User: A tryptophan sits just ahead of the paired cysteines in the thioredoxin domain of Drosophila melanogaster Thioredoxin-T. What does an antibody Fv need to bind the surface around it?

Target sequence: VYPVRNKDDLDQQLILAEDKLVVIDFYADWCGPCKIIAPKLDELAHEYSDRVVVLKVNVDENEDITVEYNVNSMPTFVFIKGGNVLELFVGCNSDKLAKLMEKHAG

Starting Fv: VH: QVQLVQSGAEVKKPGASVKVSCKASGYTFTDYFLNWMRQAPGQGLEWMGWIVPDMGEAKYADKFQGRVTFTLDTSISTAYMELSRLRSDDTAVYYCARASDDGTYLPYWGQGTLVTVSS VL: DVVMTQSPLSLPVTLGQPASISCRSSQSLKTRLGIYNLHWYLQKPGQSPQLLIYKASNRFSGVPDRFSGSGSGTDFTLKISRVEAEDVGVYYCMQSLHDPYTFGQGTKLEIK

Computed backbone of the complex, before any changes:
Amino acid sequence: VYPVRNKDDLDQQLILAEDKLVVIDFYADWCGPCKIIAPKLDELAHEYSDRVVVLKVNVDENEDITVEYNVNSMPTFVFIKGGNVLELFVGCNSDKLAKLMEKHAG
Amino acid sequence: QVQLVQSGAEVKKPGASVKVSCKASGYTFTDYFLNWMRQAPGQGLEWMGWIVPDMGEAKYADKFQGRVTFTLDTSISTAYMELSRLRSDDTAVYYCARASDDGTYLPYWGQGTLVTVSS
Amino acid sequence: DVVMTQSPLSLPVTLGQPASISCRSSQSLKTRLGIYNLHWYLQKPGQSPQLLIYKASNRFSGVPDRFSGSGSGTDFTLKISRVEAEDVGVYYCMQSLHDPYTFGQGTKLEIK
Repeated sequence: VYPVRNKDDLDQQLILAEDKLVVIDFYADWCGPCKIIAPKLDELAHEYSDRVVVLKVNVDENEDITVEYNVNSMPTFVFIKGGNVLELFVGCNSDKLAKLMEKHAG
Repeated sequence: QVQLVQSGAEVKKPGASVKVSCKASGYTFTDYFLNWMRQAPGQGLEWMGWIVPDMGEAKYADKFQGRVTFTLDTSISTAYMELSRLRSDDTAVYYCARASDDGTYLPYWGQGTLVTVSS
Repeated sequence: DVVMTQSPLSLPVTLGQPASISCRSSQSLKTRLGIYNLHWYLQKPGQSPQLLIYKASNRFSGVPDRFSGSGSGTDFTLKISRVEAEDVGVYYCMQSLHDPYTFGQGTKLEIK
């Protein structure tokens, strides 16, 4: 899972993803649910590495990105393909995260 | 219509254990942390810890580490708190509560379970 | 542990008058987004606590607009603009930025 440094870094990663699905994990260090789902997200990132680019954005370090995507709850997973937001998912349900990743990766 | 329904009041002797249940409805059980709190008679609220229904992982406040265990049965959307080696100062109302999305506040509480420890 | 200190501990109020409750934390509760993990609960007589205000200033669904929260850093205030009979109970602040989560000792609001 790639830790996004700033807005320019995010924009570059979105370009480098080309036609792959991009999944952005918006998280905070004080967010308990974020910490719990992180190992599963890592597992999924490896499993789908041929079709999916998984990014993480620390909301406390990237206020501009967080506001741009209107993230109000953590964790929030944003699914992007071809520069278009496909879906947002809020919460720490690992089975649902896996299902959404498979749904949008194909 | 989120509801948390707890098991009934218990009377225990010192040295025993108690297990309180908390049955959840009106939401997807595995989407949210459950927190446990207690309140001794005439006293304030004390946070005991949380459990993650999706993964079964629990966090305990240091004061209760070694005496409390949180468990769950996701097939019936039910969480359990077990407190062992009971003392008279464990007499309290015990609450479960469903956390917010980010785990930082508690919008929905169970009705509470009085546990009385007396010899 | 972060100590949450409420003032006053007992608050007799005349119906229709304003009320104000203070909560002070021993450590800052500020995040970089300006989010304060400080929340207010009301426990009415014989009931479970109910959420009033989350993250310092946000009213929970169904909470009347006579309740408001404010504050920053270590100092937070809950205000009731016009106290009603149904507001009787014990008010608790809670912080959830630092482990373990901790509550204030409570403020008992009564109609005098």

Advisor: The structures and binding effects here are all model predictions, so experiments might show something different. H: and L: mark the antibody's heavy and light chains, target residues have no prefix, and numbering is sequential along each chain. Initially, the heavy chain covers Pro33, Ile36, Met74 and the stretch from Val90 to Asp95, while the light chain faces Trp30 and the acidic region around Asp60.

User: Should H:D101L + L:R32K be considered a gain-of-binding variant?

Advisor: Yes, it is predicted to gain binding and becomes the working design. In CDR-H3, H:Leu101 rests against Val90 as the aspartate does, plausibly a better match for that nonpolar side chain. In CDR-L1, L:Lys32 gives up arginine's hydrogen bond to the Asp60 backbone but lies against Asp60 and Glu63. Either edit could be responsible.

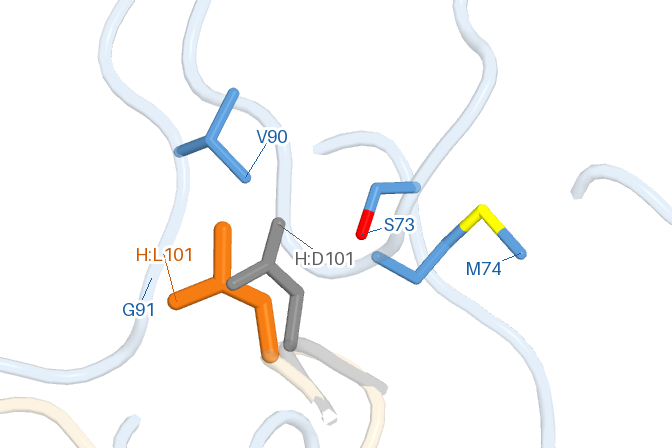
H:D101L near Met74 and Val90, with the old side chain gray, the new one orange and target residues blue. Here and below, any dashes link polar atoms that lie close in one sampled model; some don't hold up in repeat predictions, and the text doesn't count them.

User: Might H:D102F + H:T104V be expected to bind more poorly?

Advisor: Yes, much poorer binding is expected. In the working design, H:Asp102 touches Met74 and H:Thr104 touches Trp30. With both CDR-H3 residues made hydrophobic, the antibody cannot be placed reliably, leaving no new contacts to interpret.

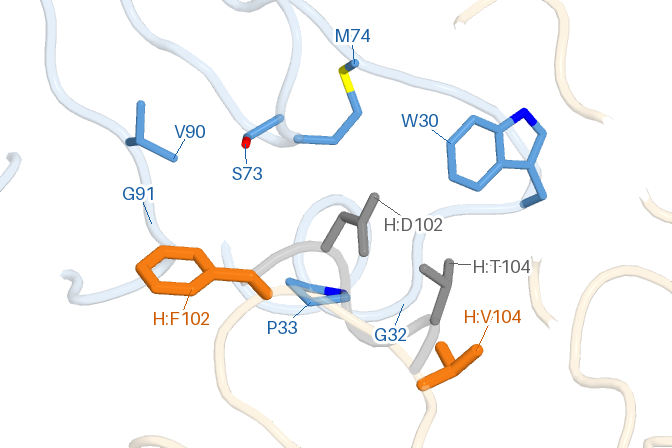
H:D102F + H:T104V beside target Trp30, Pro33 and Met74.

User: What does H:T28D + L:N37L do to affinity?

Advisor: It raises predicted affinity slightly, and both edits are kept. In CDR-H1, H:Thr28 only grazes Lys96, whereas aspartate forms a salt bridge with it. L:Leu37 settles against Trp30, which the asparagine hardly reaches. Both pairings make chemical sense, though their contributions are not separated.

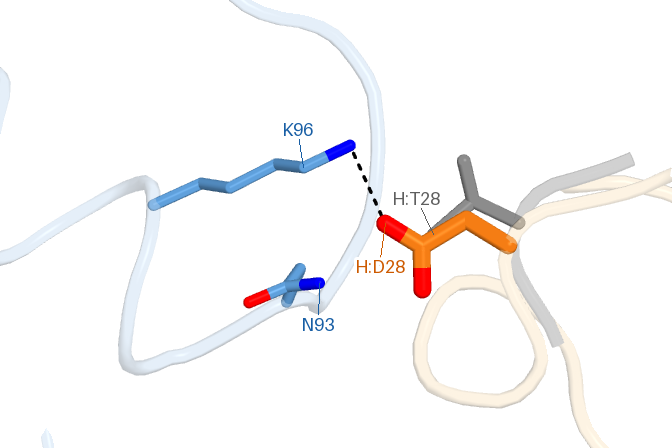
H:T28D with target Asn93 and Lys96.

User: What happens to binding if we go with H:T30N?

Advisor: Modelled binding improves slightly, so the edit joins the working design. H:Thr30 hydrogen-bonds to Asn93, while asparagine merely brushes it. The contacts do not explain the gain.

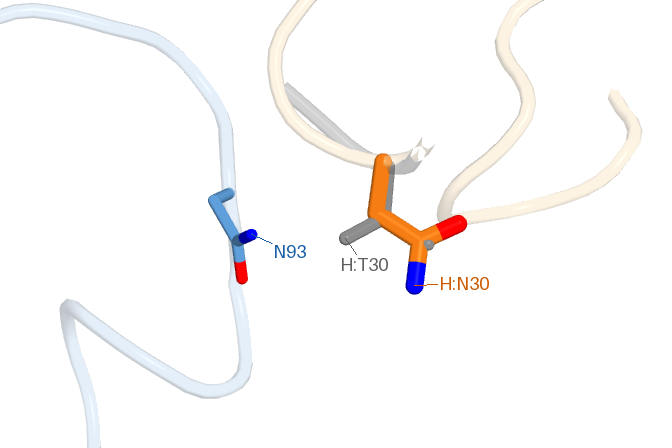
H:T30N next to target Asn93.

User: Is H:M55L predicted to bind more strongly?

Advisor: No, it appears comparable, and methionine stays. This CDR-H2 residue touches Ile36 and Ile37, while leucine reaches only Ile36, which may be hydrophobic cover enough. Elsewhere, L:Leu33 gains a backbone hydrogen bond to Asp60.

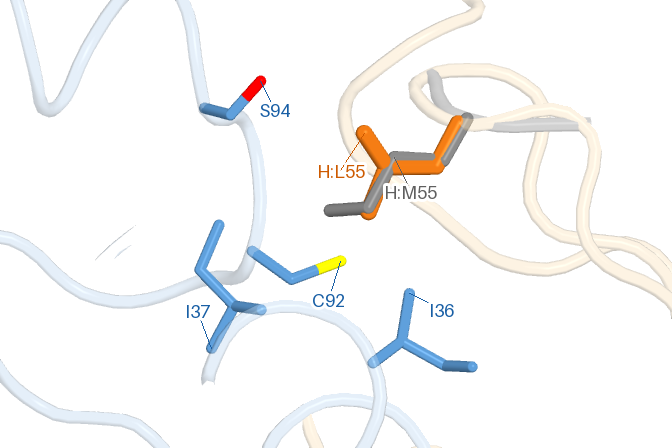
H:M55L near target Ile36 and Ile37.

User: Which binds more tightly, H:D54S + L:Y36N or the working design?

Advisor: Neither; they are computed to be about equal, so neither edit is kept. In CDR-H2, H:Asp54 hydrogen-bonds to the side chain and backbone of Ser94 but sits near the like-charged Asp95. Serine bonds to the Cys92 backbone instead, perhaps offsetting lost bonds with less repulsion. Neither L:Tyr36 nor its replacement makes steady target contact.

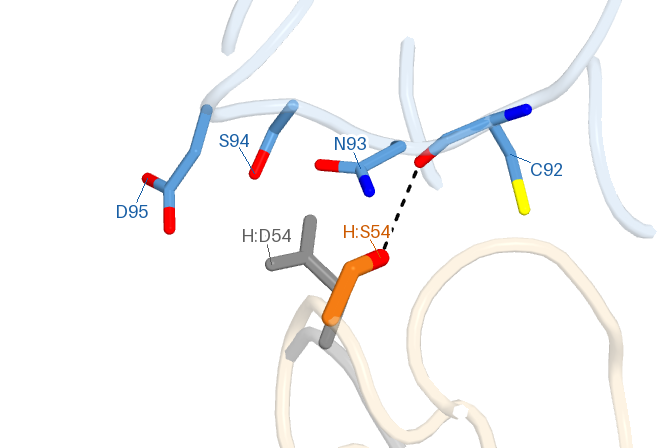
H:D54S with target Cys92, Ser94 and Asp95.

User: Does H:D102V + L:K32E count as a gain-of-binding variant?

Advisor: No, a large loss is predicted. H:Asp102 normally meets Met74 and L:Lys32 meets Asp60, but this variant has no dependable bound structure. Glutamate might be repelled by Asp60, or valine might disturb CDR-H3.

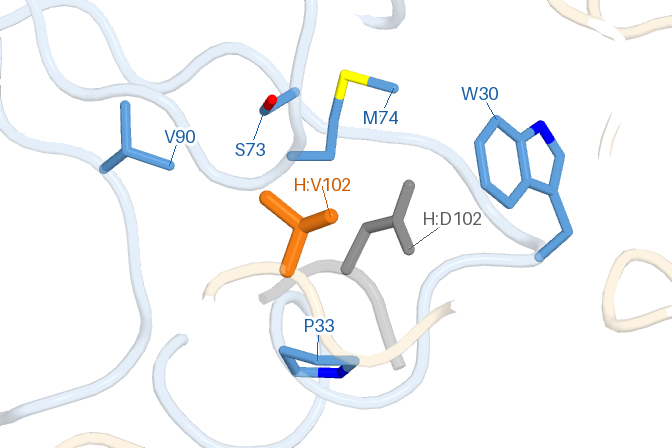
H:D102V among target Trp30, Ser73 and Met74.

User: Might H:G103M bind more poorly?

Advisor: Yes, poorer binding is expected. H:Gly103 scarcely meets Pro33. Methionine presses against it, but H:Asp102 loses Met74 and H:Glu57 loses Ile36. A side chain here may push the surrounding interface out of place.

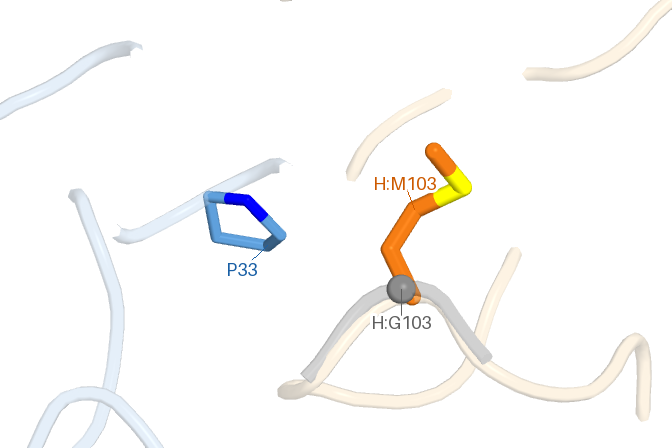
H:G103M beside target Pro33.

User: What does the reversal H:L101D do to affinity?

Advisor: It lowers predicted affinity, so leucine stays. Aspartate still touches Val90 and adds a hydrogen bond to Ser73, while backbone bonds to Met74 and Asp60 appear elsewhere. The cost of stripping water from a charge beside Val90 may outweigh those bonds. This single edit shows that H:Leu101 is favored in its own right.

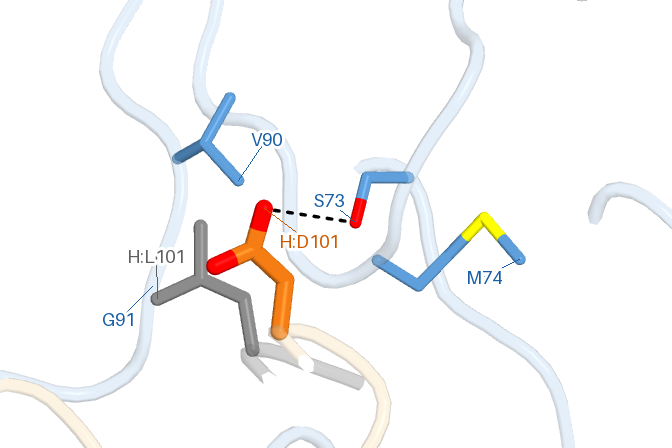
H:L101D near target Ser73 and Val90.

User: What happens if we go with L:K32H?

Advisor: Predicted binding is roughly unchanged, and lysine remains. Histidine lies against Asp60 as lysine does and adds a backbone hydrogen bond to it, with no evident benefit.

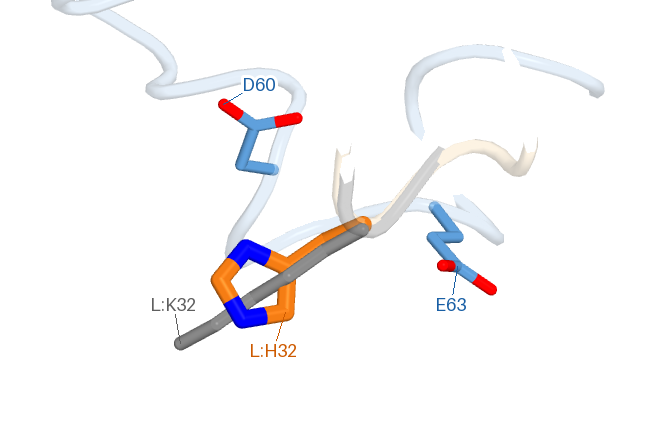
L:K32H with target Asp60 and Glu63.

User: Is H:M55V + H:G103V predicted to bind more strongly?

Advisor: No, it is predicted to bind far more weakly. The shorter H:Val55 loses Ile37 and hardly reaches Ile36, while H:Val103 adds bulk against Pro33. H:Phe33 also loses Gly32 and Ile36, and H:Thr104 loses Trp30. This fits a preference for H:Gly103, although either edit could contribute.

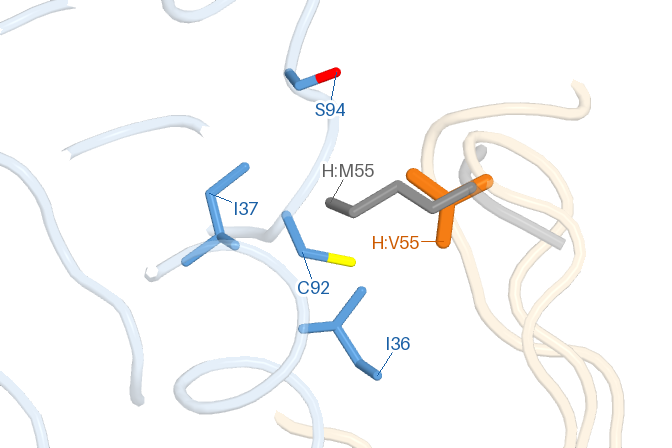
H:M55V beside target Ile36 and Ile37.

User: Compare H:D31Y + H:D102V with the working design: which binds more tightly?

Advisor: The working design does, by a wide predicted margin. Its H:Asp31 hydrogen-bonds to Asn93 and forms a salt bridge with Lys96, and its H:Asp102 touches Met74. Tyrosine cannot supply that charge pair, but the variant's placement is too uncertain to trace the loss.

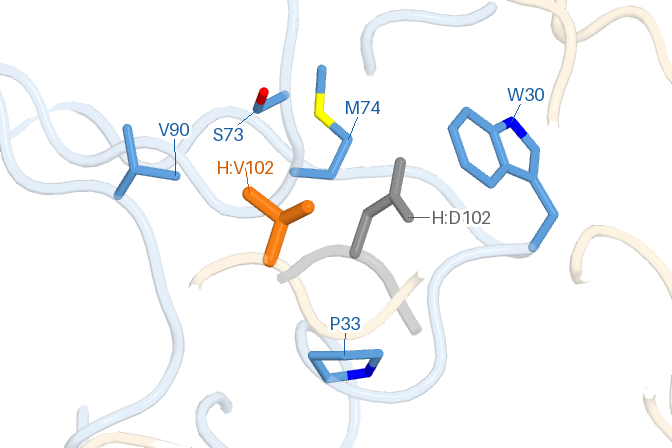
H:D102V near target Trp30, Pro33 and Met74.

User: Should H:F33M be considered a gain-of-binding variant?

Advisor: No, it is predicted to lose a little binding. The ring of H:Phe33 in CDR-H1 spans Gly32, Pro33, Ile36 and Cys92, while methionine keeps only Gly32 and Pro33. A broad, rigid side chain seems to fill this patch better.

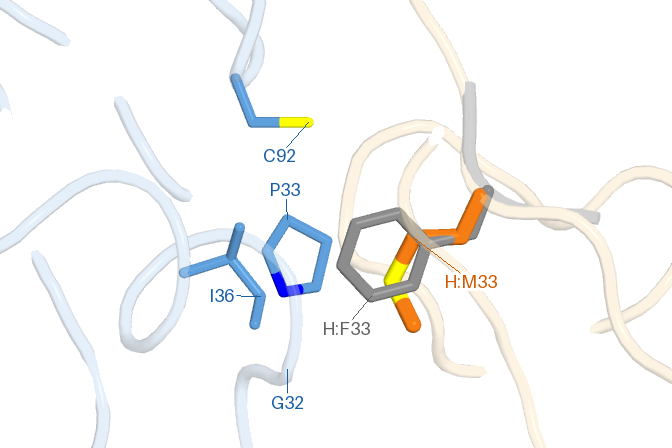
H:F33M with target Gly32, Pro33, Ile36 and Cys92.

User: Might H:D54S alone be expected to bind more poorly?

Advisor: No, similar binding is expected, and aspartate stays. Serine again exchanges the Ser94 hydrogen bonds for a bond to the Cys92 backbone and removes the charge near Asp95. The trade looks even without the light-chain edit too.

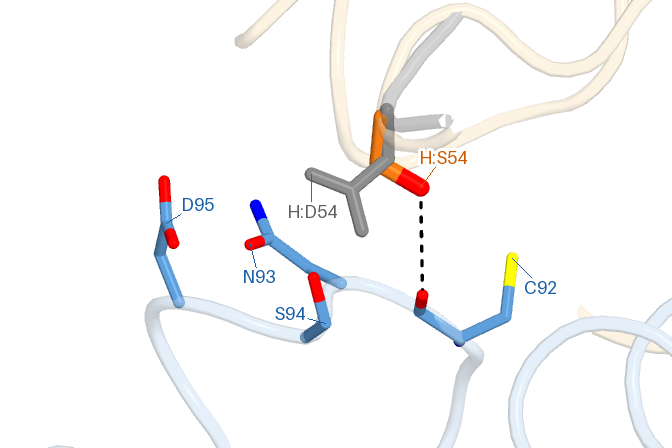
H:D54S beside target Cys92, Asn93, Ser94 and Asp95.

User: What does L:K32R + L:L37Q do to affinity?

Advisor: It lowers computed affinity. Arginine regains its hydrogen bond to the Asp60 backbone and touches Glu63, but glutamine largely gives up leucine's contact with Trp30, and H:Thr104 loses that ring too. Poorer cover of Trp30 is a plausible cause, though the edits are not separated.

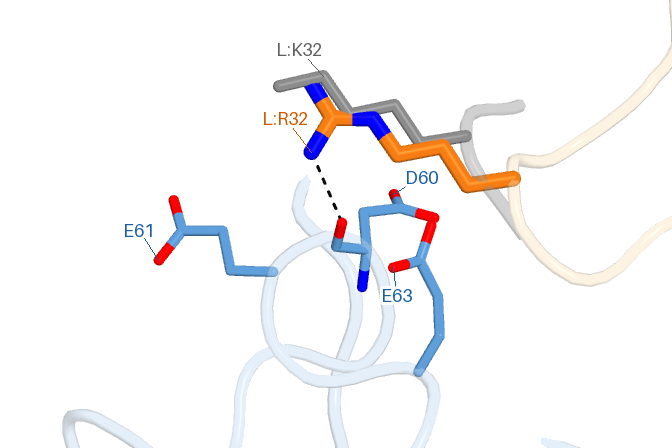
L:K32R among target Asp60, Glu61 and Glu63.

User: What happens to binding with L:L33G?

Advisor: Predicted binding improves greatly, and this becomes the working design. L:Leu33 leans on Val59 and Glu63. Glycine gives up those contacts and makes a backbone hydrogen bond to Asp60, while H:Asp102 gains contact with Trp30. Both features also appear in variants that do not improve, so they are unlikely to be the whole reason. Less bulk or more backbone freedom may let CDR-L1 sit more comfortably.

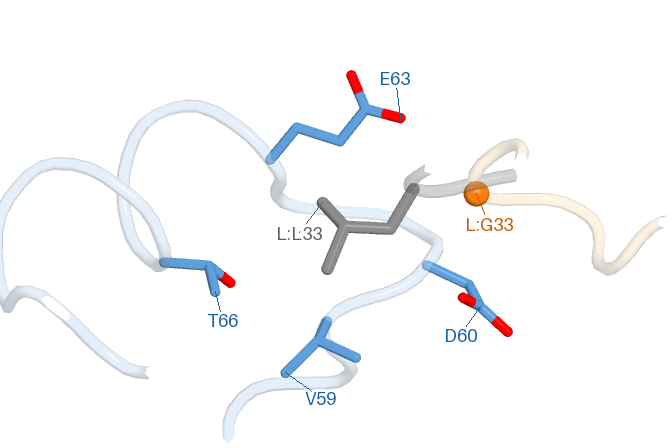
L:L33G near target Val59, Asp60 and Glu63.

User: Is H:D54L + L:L37M predicted to bind more strongly?

Advisor: No, it looks comparable and is not carried forward. H:Leu54 loses the Ser94 hydrogen bonds but rests against Asn93 and Asp95 without a repelling charge. L:Met37 preserves leucine's nonpolar contact with Trp30.

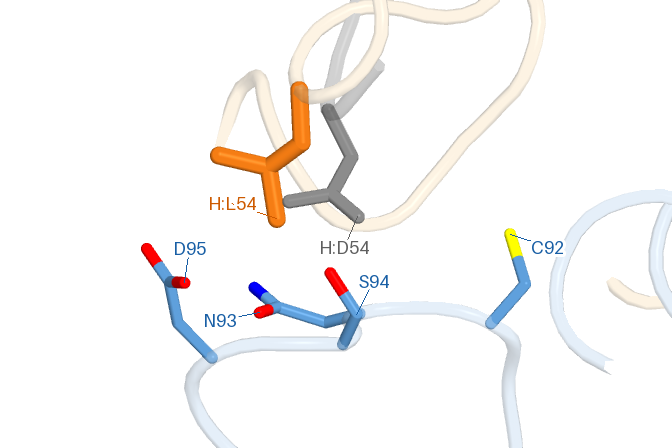
H:D54L with target Asn93, Ser94 and Asp95.

User: Which binds more tightly, L:I35G + L:L37K or the working design?

Advisor: The working design is predicted to bind far more tightly. Its L:Ile35 and L:Leu37 both lie against Trp30. Glycine removes the first contact, and lysine keeps the second but brings a charge. Heavy-chain contacts with Ile36, Cys92 and Asn93 also drop away, while L:Lys32 gains a salt bridge to Asp29. Thinning the hydrophobic cover of Trp30 may unsettle the wider interface.

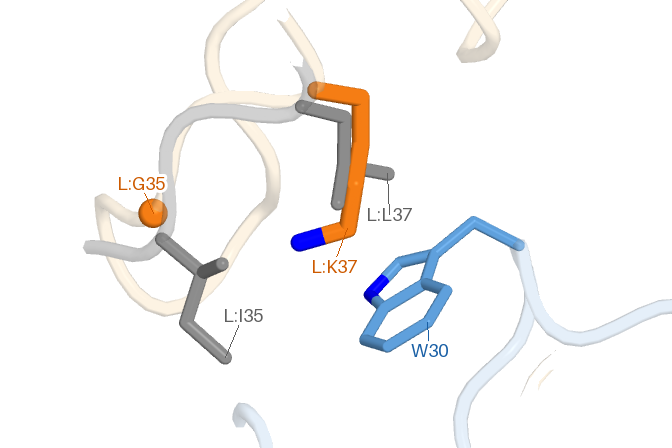
L:I35G + L:L37K around target Trp30.

User: Is H:D102L + L:T31M a gain-of-binding variant?

Advisor: No, modelled binding falls sharply. In the working design both positions touch Trp30, and H:Asp102 also pairs backbone to backbone with Met74. The variant yields no trustworthy complex, like every other that replaces H:Asp102. The aspartate may help shape CDR-H3, although it is never edited alone.

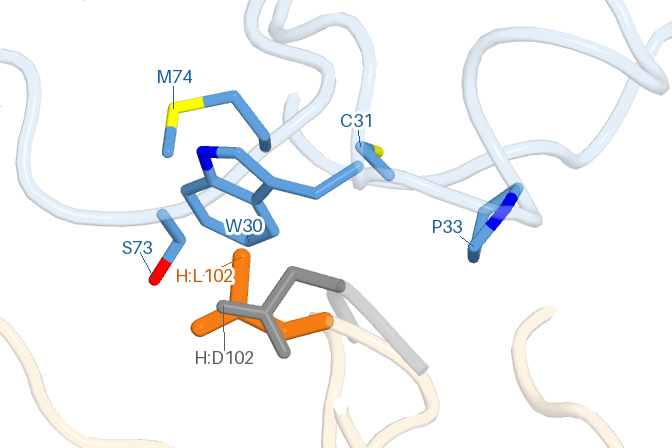
H:D102L beside target Trp30, Ser73 and Met74.

User: Which design comes out best overall?

Advisor: The one carrying H:T28D + H:T30N + H:D101L + L:R32K + L:L33G + L:N37L. It is predicted to bind far better than the start, with a confidently modelled interface.

Its sequence: VH: QVQLVQSGAEVKKPGASVKVSCKASGYDFNDYFLNWMRQAPGQGLEWMGWIVPDMGEAKYADKFQGRVTFTLDTSISTAYMELSRLRSDDTAVYYCARASLDGTYLPYWGQGTLVTVSS VL: DVVMTQSPLSLPVTLGQPASISCRSSQSLKTKGGIYLLHWYLQKPGQSPQLLIYKASNRFSGVPDRFSGSGSGTDFTLKISRVEAEDVGVYYCMQSLHDPYTFGQGTKLEIK

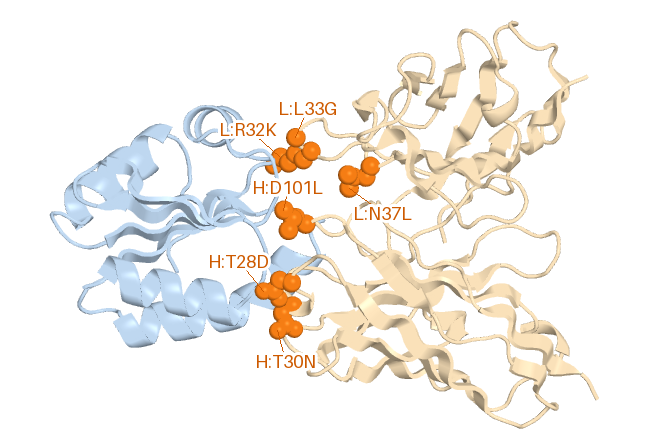
The whole final complex, with the target pale blue, the binder pale orange and side chains that differ from the start as orange spheres.

User: What does this target want from a binder?

Advisor: The predictions favor nonpolar cover for Trp30 from L:Ile35, L:Leu37 and L:Leu97, alongside L:Thr31 and H:Thr104. They favor leucine over aspartate at H:101 against Val90, and an aromatic ring at H:33 over Gly32, Pro33, Ile36 and Cys92. At the edges, the preferred design pairs opposite charges, H:Asp28 and H:Asp31 with Lys96 and L:Lys32 with Glu61. H:54 is tolerant, and H:55 accepts methionine or leucine beside Ile36.

They also favor glycine at L:33 and H:103, and keeping H:Asp102 beside Met74. They argue against bulk at those glycines and, on the evidence of paired edits, against hydrophobic replacements at H:102 or polar side chains at L:37. Extra hydrogen bonds alone are a poor guide to predicted binding on this surface.